# Shaping a nanobody against a salmonid CARD domain

A methionine sits on one helix of the target, a CARD domain-containing protein from Salmonidae, with hydrophobic and acidic residues around it. The starting nanobody (VHH) meets this surface with CDR2, CDR3 and part of its framework. Every structure here, and every statement about binding, comes from computation rather than measurement.

Target sequence: LPGCSRELTDFKKYKHFVDHHRTALIDRVSQVEPLLDRLLERGIIIQNAYSEVRANRTNQKKMRELFDGPLKACGPKGKDIFLDILMDLEPFLISDLKGE

Starting nanobody: QVQLQESGGGLVQAGGSLRLSCAASGITVSTYAAAWYRQTPGKQRERIAIITSSGKAHYVDSVKGRFTISRDDAKNTMYLQMNSLIPEDTAVYYCNLFDLYYVDGGNFWGRGTQVTVSS

Computed backbone of the complex, before any changes:
Amino acid sequence: LPGCSRELTDFKKYKHFVDHHRTALIDRVSQVEPLLDRLLERGIIIQNAYSEVRANRTNQKKMRELFDGPLKACGPKGKDIFLDILMDLEPFLISDLKGE
Amino acid sequence: QVQLQESGGGLVQAGGSLRLSCAASGITVSTYAAAWYRQTPGKQRERIAIITSSGKAHYVDSVKGRFTISRDDAKNTMYLQMNSLIPEDTAVYYCNLFDLYYVDGGNFWGRGTQVTVSS
């Protein structure tokens, strides 16, 4: 239930989708630059983090740096927004992972 | 307890239309994402449409332009409008509600409704 008691019940029992599927997201997300653009637009990452992540040569390295840096720091609400953006960009990747 | 009940299936001639409904009880649908799946005998369920809690819809190519997924949070109900039906659409159709954000946050299935499209 959004915002009600989910964060208050026992967040150790609830693993966020993006944390659970880190490896698959690093390996399979293809639209990394649109993702970064939207994260910057939404204020989830700041300009210097955006520039640093974009400097990586491969999608996998960009995604790994994103996970290890700004996404690790952003908390559950930021991870919700990250996943909302992924649903817009890669809905069937996300739904496939959810069905697993 | 949570229950999802599909309705609106049946027999229809090719080129026709059906509107499937999925009514939820024991849960408030507004915070969940929803999907429609279909299954023919001997095959795995195929996800054909998804709608997010914010109302954005996504479709597989085989139904895009013909099917429309929607939600009515005030009625606690999801819909699938199916137009220009073809015999290949014959299947059991299932609704699915799931928590997009958390692995253990909930994943609920209806019992299914048969759609049969005659040529």
């Amino acid at each position: 239930l959004p915002g009600c008691s989910r964060e208050l019940t026992d967040f150790k029992k609830y693993k966020h989708f993006v944390d659970h599927h880190r490896t698959a997201l690093i390996d399979r997300v293809s639209q990394v630059e649109p993702l970064l653009d939207r994260l910057l637009e939404r204020g989830i990452i700041i300009q210097n983090a955006y520039s640093e992540v974009r400097a990586n040569r491969t999608n996998q390295k960009k995604m790994r740096e994103l996970f290890d840096g700004p996404l690790k720091a952003c908390g559950p609400k930021g991870k919700d927004i990250f996943l909302d953006i992924l649903m817009d960009l890669e809905p069937f990747l996300i739904s496939d992972l959810k069905g697993e | 307890q949570v229950q999802l009940q599909e309705s609106g299936g049946g027999l229809v001639q090719a080129g026709g239309s059906l509107r499937l409904s999925c009514a939820a009880s024991g849960i408030t649908v507004s915070t969940y994402a929803a999907a429609w799946y279909r299954q023919t005998p001997g095959k795995q369920r195929e996800r054909i449409a998804i709608i997010t809690s914010s109302g954005k819809a996504h479709y597989v190519d085989s139904v895009k332009g013909r099917f429309t997924i929607s939600r009515d949070d005030a009625k606690n109900t999801m819909y699938l409008q199916m137009n220009s039906l073809i015999p290949e659409d014959t299947a059991v159709y299932y609704c699915n509600l799931f928590d997009l954000y958390y692995v253990d946050g909930g994943n609920f299935w209806g019992r299914g409704t048969q759609v049969t499209v005659s040529s």

Residues are numbered sequentially along each chain, with no antibody numbering scheme. That methionine is target Met87, initially touched by binder Ile50, Thr52, His58 and Leu100. All replacements are in the binder, and each mutant is compared with the parent sequence, meaning the best design so far.

## p.Tyr101Arg

What does p.Tyr101Arg do in CDR3?

Prediction: It is predicted to weaken binding. Tyrosine lies against target His16, Asp80, Leu83 and Asp84, hydrogen bonding to Asp84 and, through its backbone, to His16 and Phe17. Arginine keeps only the Phe17 bond and the Asp80 contact, while binder Lys56 loses its salt bridge to target Asp88. Despite the nearby acids, a positive charge seems a poor substitute for the ring.

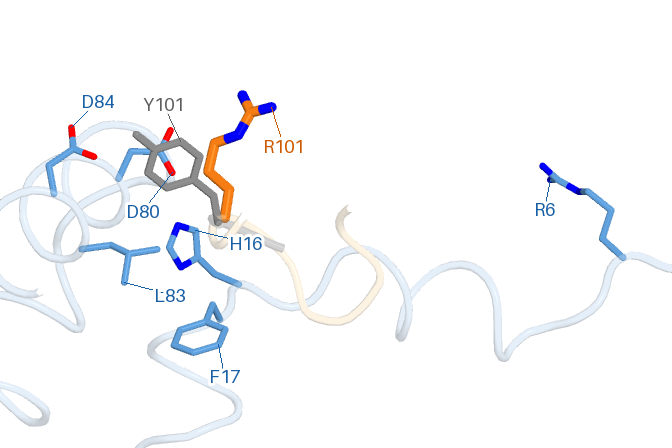
p.Tyr101Arg near target Asp80, Leu83 and Asp84, with the old side chain gray, the new one orange and target residues blue. Each close-up shows one of several predicted models, with close polar atoms joined by dashes; a bond that most other predictions lack is treated as absent in the text.

## p.Tyr59Ile, p.Leu100Ile and p.Tyr102Trp

How does a mutant fare with p.Tyr59Ile in CDR2 plus p.Leu100Ile and p.Tyr102Trp in CDR3?

Prediction: The modelled interface improves, and this becomes the parent sequence. Ile100 retains leucine's contacts with target Leu83 and Met87 and adds Ile94, possibly fitting that hydrophobic patch more closely. Trp102 trades target Arg6 and Tyr14 for Pro76, while position 59 only grazes target Phe92 either way. Binder Phe98 also gains target Met87 and Ser95. No single replacement can take the credit.

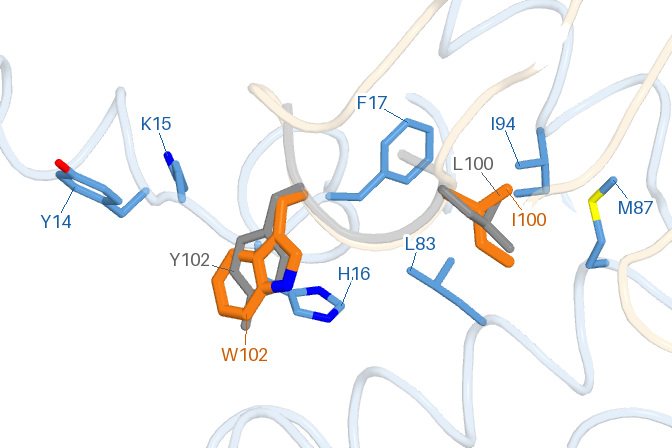
p.Tyr102Trp and p.Leu100Ile with target Lys15, His16, Leu83, Met87 and Ile94.

## p.Gly105Glu

What follows from p.Gly105Glu in CDR3?

Prediction: The change is computed to be unfavorable. Both residues make the same backbone hydrogen bond to target Lys98, and glutamate adds no salt bridge. The contacts do not explain the loss, though the loop may need glycine's flexibility.

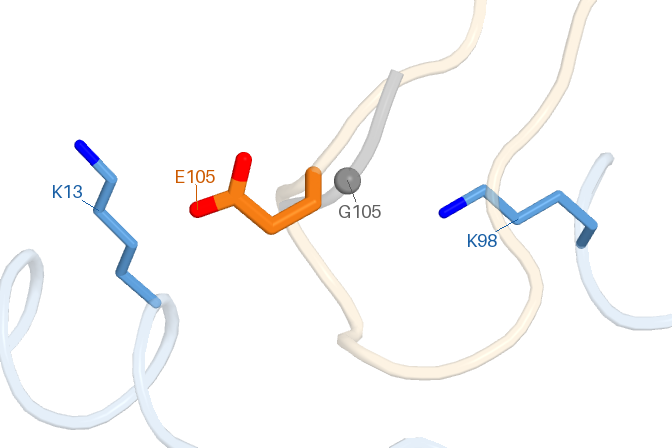
p.Gly105Glu near target Lys13 and Lys98.

## p.Ile50Glu, p.Asp99Tyr and p.Gly106Gln

What happens when p.Ile50Glu in CDR2 joins p.Asp99Tyr and p.Gly106Gln in CDR3?

Prediction: The modelled interface deteriorates sharply, and the binder cannot be placed reliably. In the parent sequence, Ile50 rests against target Pro91 and Phe92, while Asp99 bonds through its backbone to target Lys98, which Gly106 just brushes. A charge against nonpolar rings is a plausible cause, but any of the three could contribute.

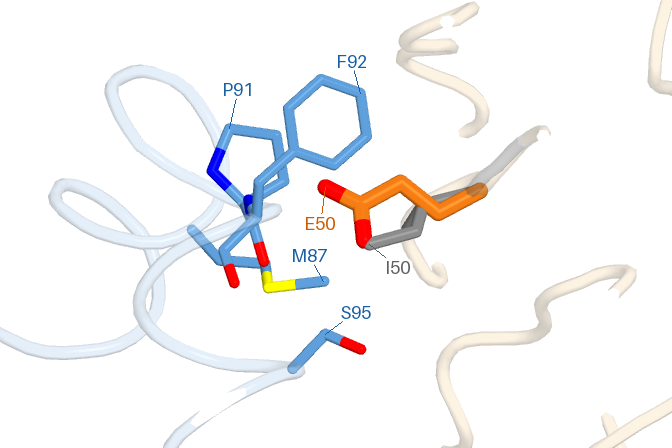
p.Ile50Glu, laid onto the earlier design's pose, near target Pro91 and Phe92.

## p.Ile50Pro

How does p.Ile50Pro fare by itself?

Prediction: It is predicted to weaken binding greatly, leaving the pose uncertain. Proline is nonpolar, but it has less reach toward target Pro91 and Phe92 than isoleucine and lacks a backbone hydrogen bond donor, so it may distort the binder's strand.

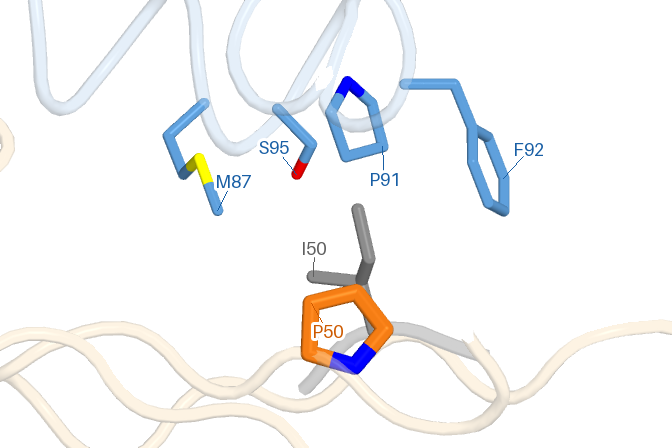
p.Ile50Pro with target Met87, Pro91 and Phe92.

## p.Ile100Lys and p.Gly105Leu

What is the effect of pairing p.Ile100Lys with p.Gly105Leu?

Prediction: This mutant is far inferior by the score, with no dependable binding geometry. Lysine puts a charge where isoleucine meets target Leu83, Met87 and Ile94, and leucine replaces the flexible glycine bonded to target Lys98. Either could be costly.

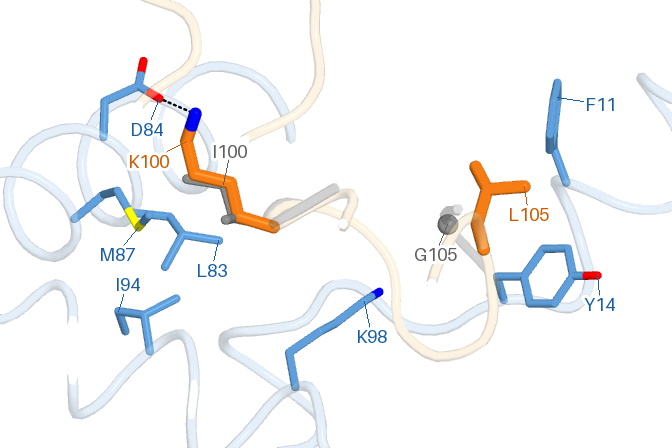
p.Ile100Lys and p.Gly105Leu with target Leu83, Met87, Ile94 and Lys98.

## p.Ile100Trp

What does the large ring of p.Ile100Trp do?

Prediction: It is computed to be strongly unfavorable. Tryptophan touches the same target Leu83, Met87 and Ile94 as isoleucine, so the contacts alone give no explanation. The ring may be too bulky to sit comfortably among them.

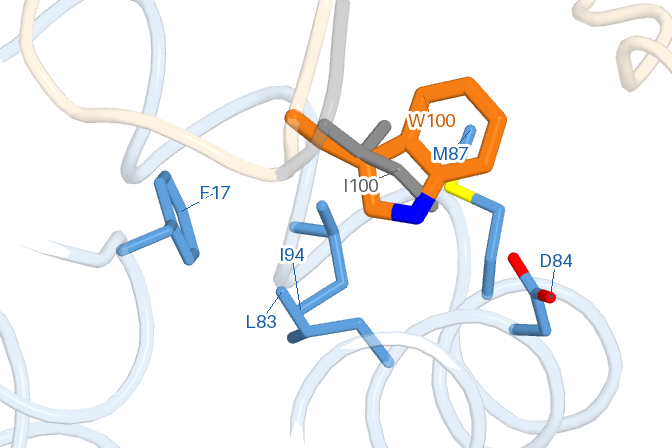
p.Ile100Trp with target Leu83, Met87 and Ile94.

## p.Phe98Val and p.Asp104Glu

How do p.Phe98Val and p.Asp104Glu act together in CDR3?

Prediction: The modelled interface deteriorates severely, and no trustworthy pose emerges. Binder Phe98 spans target Met87, Ser95 and Lys98, a spread that valine is probably too small to cover. Glutamate keeps the charge of Asp104, which lies against target Lys13, but lengthens the side chain. Their effects cannot be separated here.

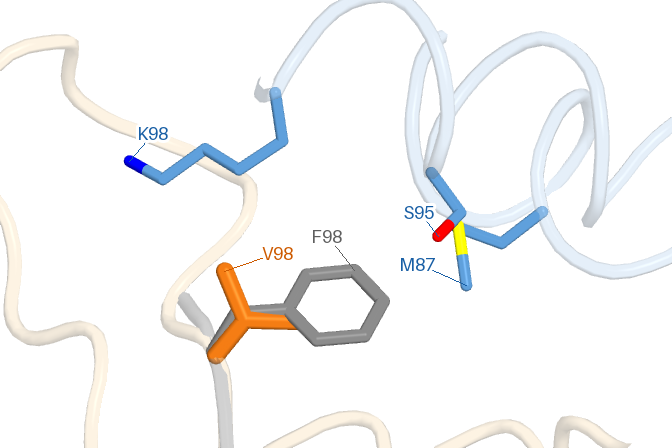
p.Phe98Val near target Met87, Ser95 and Lys98.

## p.Ile100Met

What comes of p.Ile100Met?

Prediction: Binding is predicted to weaken. Methionine keeps target Leu83 and Met87 but loses Ile94, and binder His58, Phe98 and Asn107 each give up a contact. A flexible, unbranched chain may seat the loop less firmly.

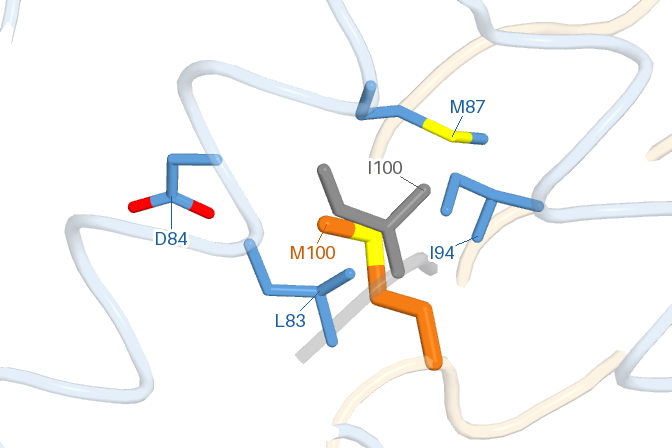
p.Ile100Met with target Leu83, Met87 and Ile94.

## p.Ile100Val

How does the smaller side chain of p.Ile100Val compare?

Prediction: It is inferior by the score. Valine still reaches target Leu83, Met87 and Ile94, so no lost partner accounts for this. With one carbon fewer, it may fill the space less completely.

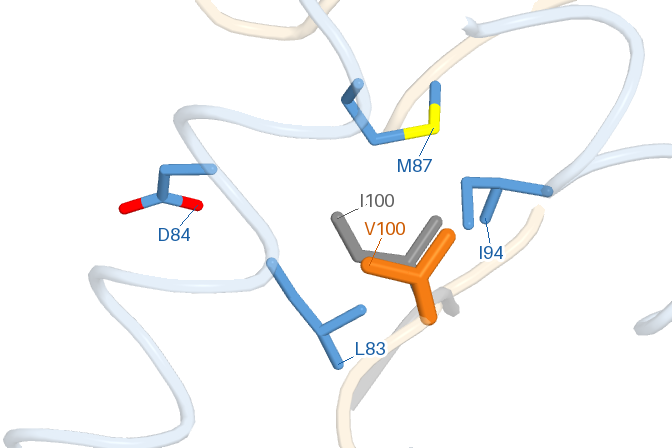
p.Ile100Val with target Leu83, Met87 and Ile94.

## p.Tyr101Met

Where does p.Tyr101Met leave the interface?

Prediction: The replacement is computed to be highly unfavorable, and the binder's placement becomes doubtful. Methionine has neither a flat ring to lay against target Asp80 and Leu83 nor a hydroxyl for Asp84, suggesting that hydrophobicity alone is insufficient here.

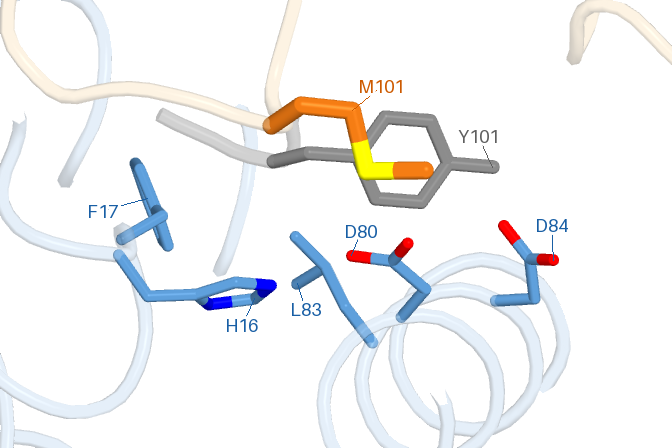
p.Tyr101Met near target Asp80, Leu83 and Asp84.

## p.Ile59Leu, p.Val103Lys and p.Asp104Gly

What results from combining p.Ile59Leu, p.Val103Lys and p.Asp104Gly?

Prediction: The trio is predicted to weaken binding substantially. Lys103 stays against target His20 and gains a hydrogen bond to the backbone of target Glu100, but loses valine's packing and backbone bond with target Lys15. Gly104 gives up target Lys13, while position 59 still only skims target Phe92. The CDR3 losses are the likelier cause, though neither is isolated.

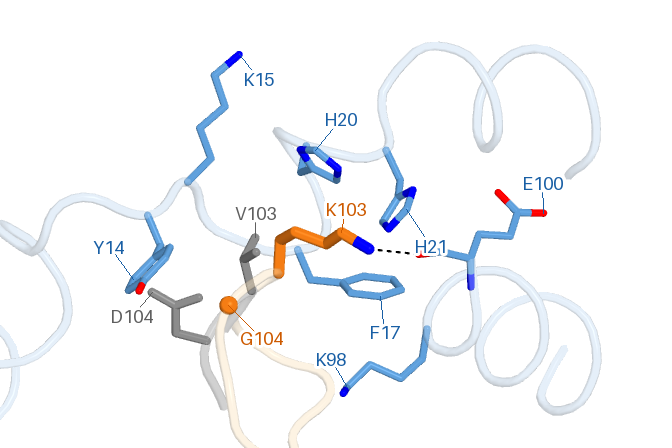
p.Val103Lys and p.Asp104Gly with target Lys15, His20 and Glu100.

## p.Tyr101Trp

What happens with a different aromatic residue, p.Tyr101Trp?

Prediction: The modelled interface deteriorates markedly. Tryptophan preserves the packing against target Asp80, Leu83 and Asp84 and the backbone bond to Phe17, but the hydrogen bonds to Asp84 and His16 disappear. All three substitutes tried here lack tyrosine's hydroxyl, which suggests that it matters along with ring size.

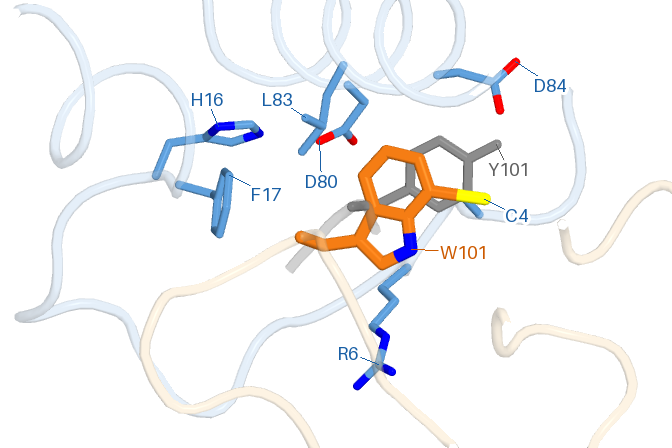
p.Tyr101Trp with target His16, Phe17, Leu83 and Asp84.

## p.Ile50Arg and p.Trp102Arg

How does the mutant carrying p.Ile50Arg and p.Trp102Arg behave?

Prediction: By the score it is much inferior, and the pose shifts. Arg50 abandons target Pro91 and Phe92. Arg102 forms a salt bridge with target Asp80 but loses tryptophan's contacts with His16, Pro76 and Lys98. Binder framework residue Arg47 also parts from target Phe92, Ser95 and Asp96. The new salt bridge apparently cannot offset these losses.

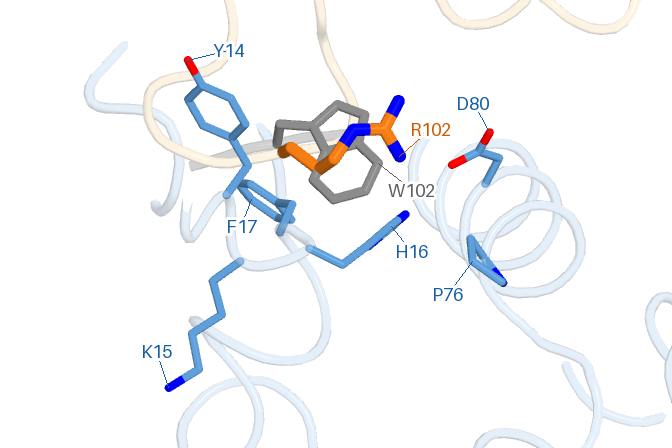
p.Trp102Arg with target Tyr14, Lys15 and Asp80.

## p.Val103Ser

What does p.Val103Ser change?

Prediction: It is predicted to weaken binding considerably. Serine keeps the His20 contact and the backbone bond to Lys15 on the target, even adding a hydrogen bond to that lysine's backbone. However, valine's packing against Lys15 is gone, so this nonpolar contact may be worth more than the extra bond.

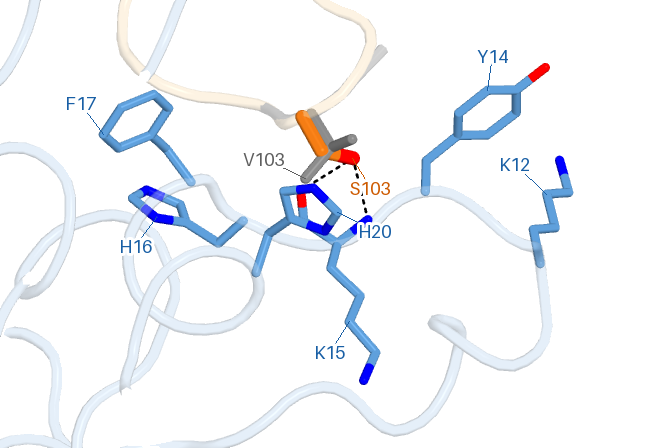
p.Val103Ser with target Lys15 and His20.

## p.Phe98Leu

How does p.Phe98Leu fare?

Prediction: A large deterioration appears in the modelled interface. Leucine still meets target Ser95 and Lys98 but no longer reaches Met87. Together with the earlier valine mutant, this suggests that the position needs the breadth of a ring.

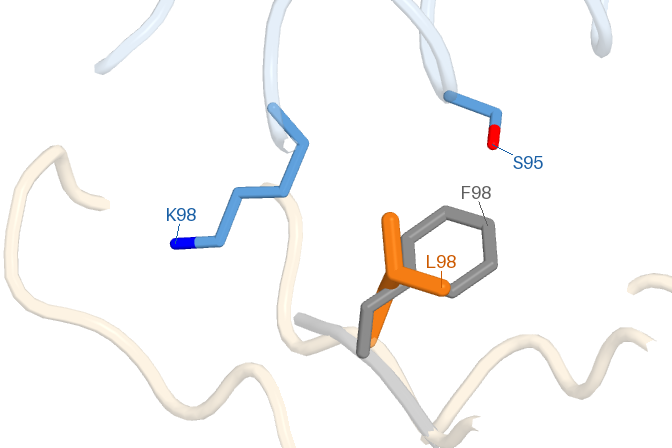
p.Phe98Leu near target Ser95 and Lys98, with the old binder laid onto the new pose.

## p.His58Phe

What does p.His58Phe do in CDR2?

Prediction: It is predicted to strengthen binding, and Phe58 enters the parent sequence. Histidine touches target Pro91 and Phe92, whereas phenylalanine lies against Asp88 and Pro91. Aromatic rings often stack well on proline, and the less polar ring may be easier to bury there.

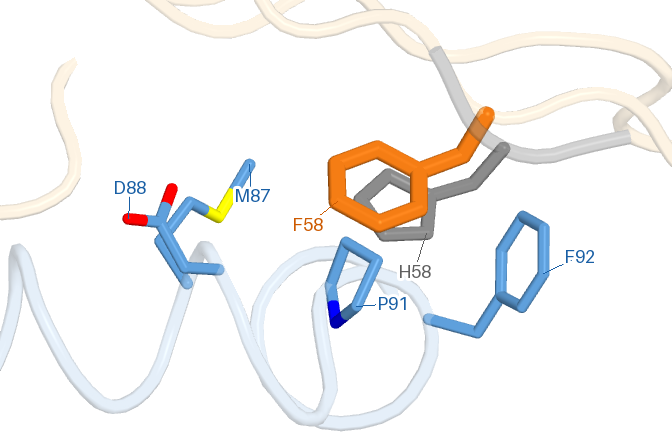
p.His58Phe with target Asp88, Pro91 and Phe92.

## p.Ile100Val alongside Phe58

How does p.Ile100Val compare now that the binder carries Phe58?

Prediction: It is computed to be very unfavorable, a larger setback than before. Target Leu83, Met87 and Ile94 again remain in contact, leaving the size of the drop unexplained. Both comparisons favor isoleucine over valine.

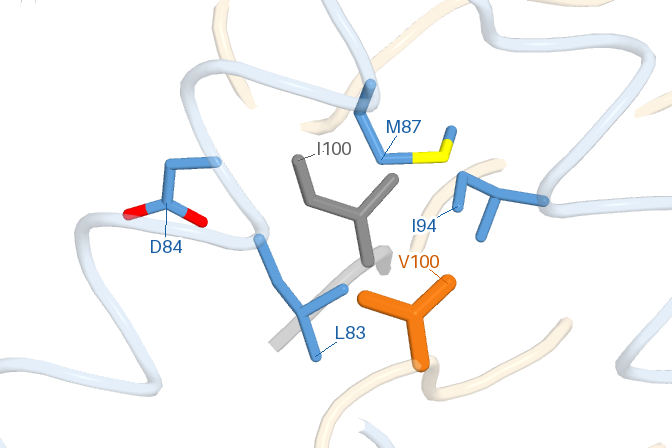
p.Ile100Val with target Leu83, Asp84, Met87 and Ile94.

## p.Thr52Ser and p.Trp102Tyr

What follows from p.Thr52Ser in CDR2 together with p.Trp102Tyr in CDR3?

Prediction: This mutant is superior by the score, and both replacements are kept. Serine only brushes target Met87 and Asp88, where threonine rests against Met87. The restored Tyr102 keeps target Tyr14, His16 and the backbone bond to Lys98, exchanging Lys15 and Pro76 for Lys13. Binder Gly105 loses its bond to target Lys98. These contacts do not clearly explain the gain or assign it to either replacement.

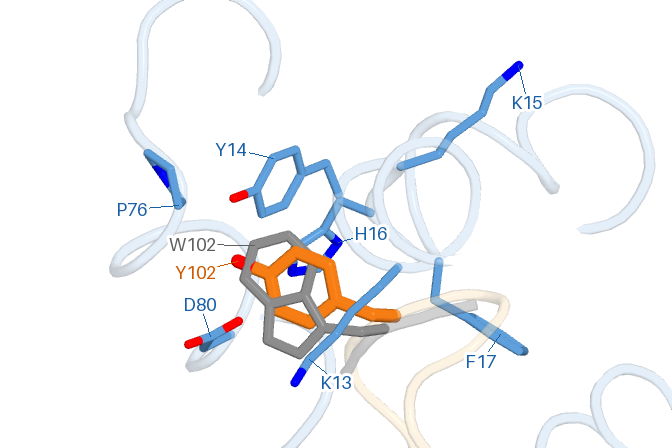
p.Trp102Tyr with target Lys13, Tyr14, Lys15, His16 and Pro76.

## What this target asks of a binder

The best design overall carries p.Thr52Ser, p.His58Phe, p.Tyr59Ile and p.Leu100Ile. It has a confidently modelled interface and is far superior to the start by the score.

Final nanobody: QVQLQESGGGLVQAGGSLRLSCAASGITVSTYAAAWYRQTPGKQRERIAIISSSGKAFIVDSVKGRFTISRDDAKNTMYLQMNSLIPEDTAVYYCNLFDIYYVDGGNFWGRGTQVTVSS

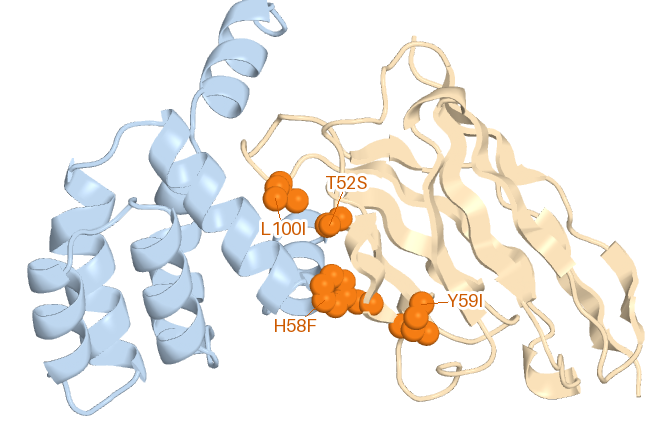
The final complex, with the target pale blue, the binder pale orange and side chains that differ from the start as orange spheres.

In CDR3, the predictions favor phenylalanine at binder position 98, reaching target Met87, and isoleucine at 100, among target Leu83, Met87 and Ile94. They favor tyrosine at 101 for its packing and its bond to target Asp84, an aromatic residue at 102, valine at 103 against target Lys15 and His20, and glycine at 105. Backbone hydrogen bonds tie this loop to target Lys15, His16, Phe17 and Lys98.

Around target Pro91, the predictions favor the nonpolar binder residues Ile50 and Phe58. Nearby, binder Tyr37 and Arg47 hydrogen bond to target Ser95, and Arg47 pairs with target Asp96, although neither framework position is varied.

The predictions argue against proline at binder position 50, smaller side chains at 98, and trading away packing for one new polar bond. Charges at 50 or 100 also look risky, though they appear only in combined mutants. At 100 and 101, even chemically similar substitutes are computed to be unfavorable, so shape seems to matter as much as chemical class.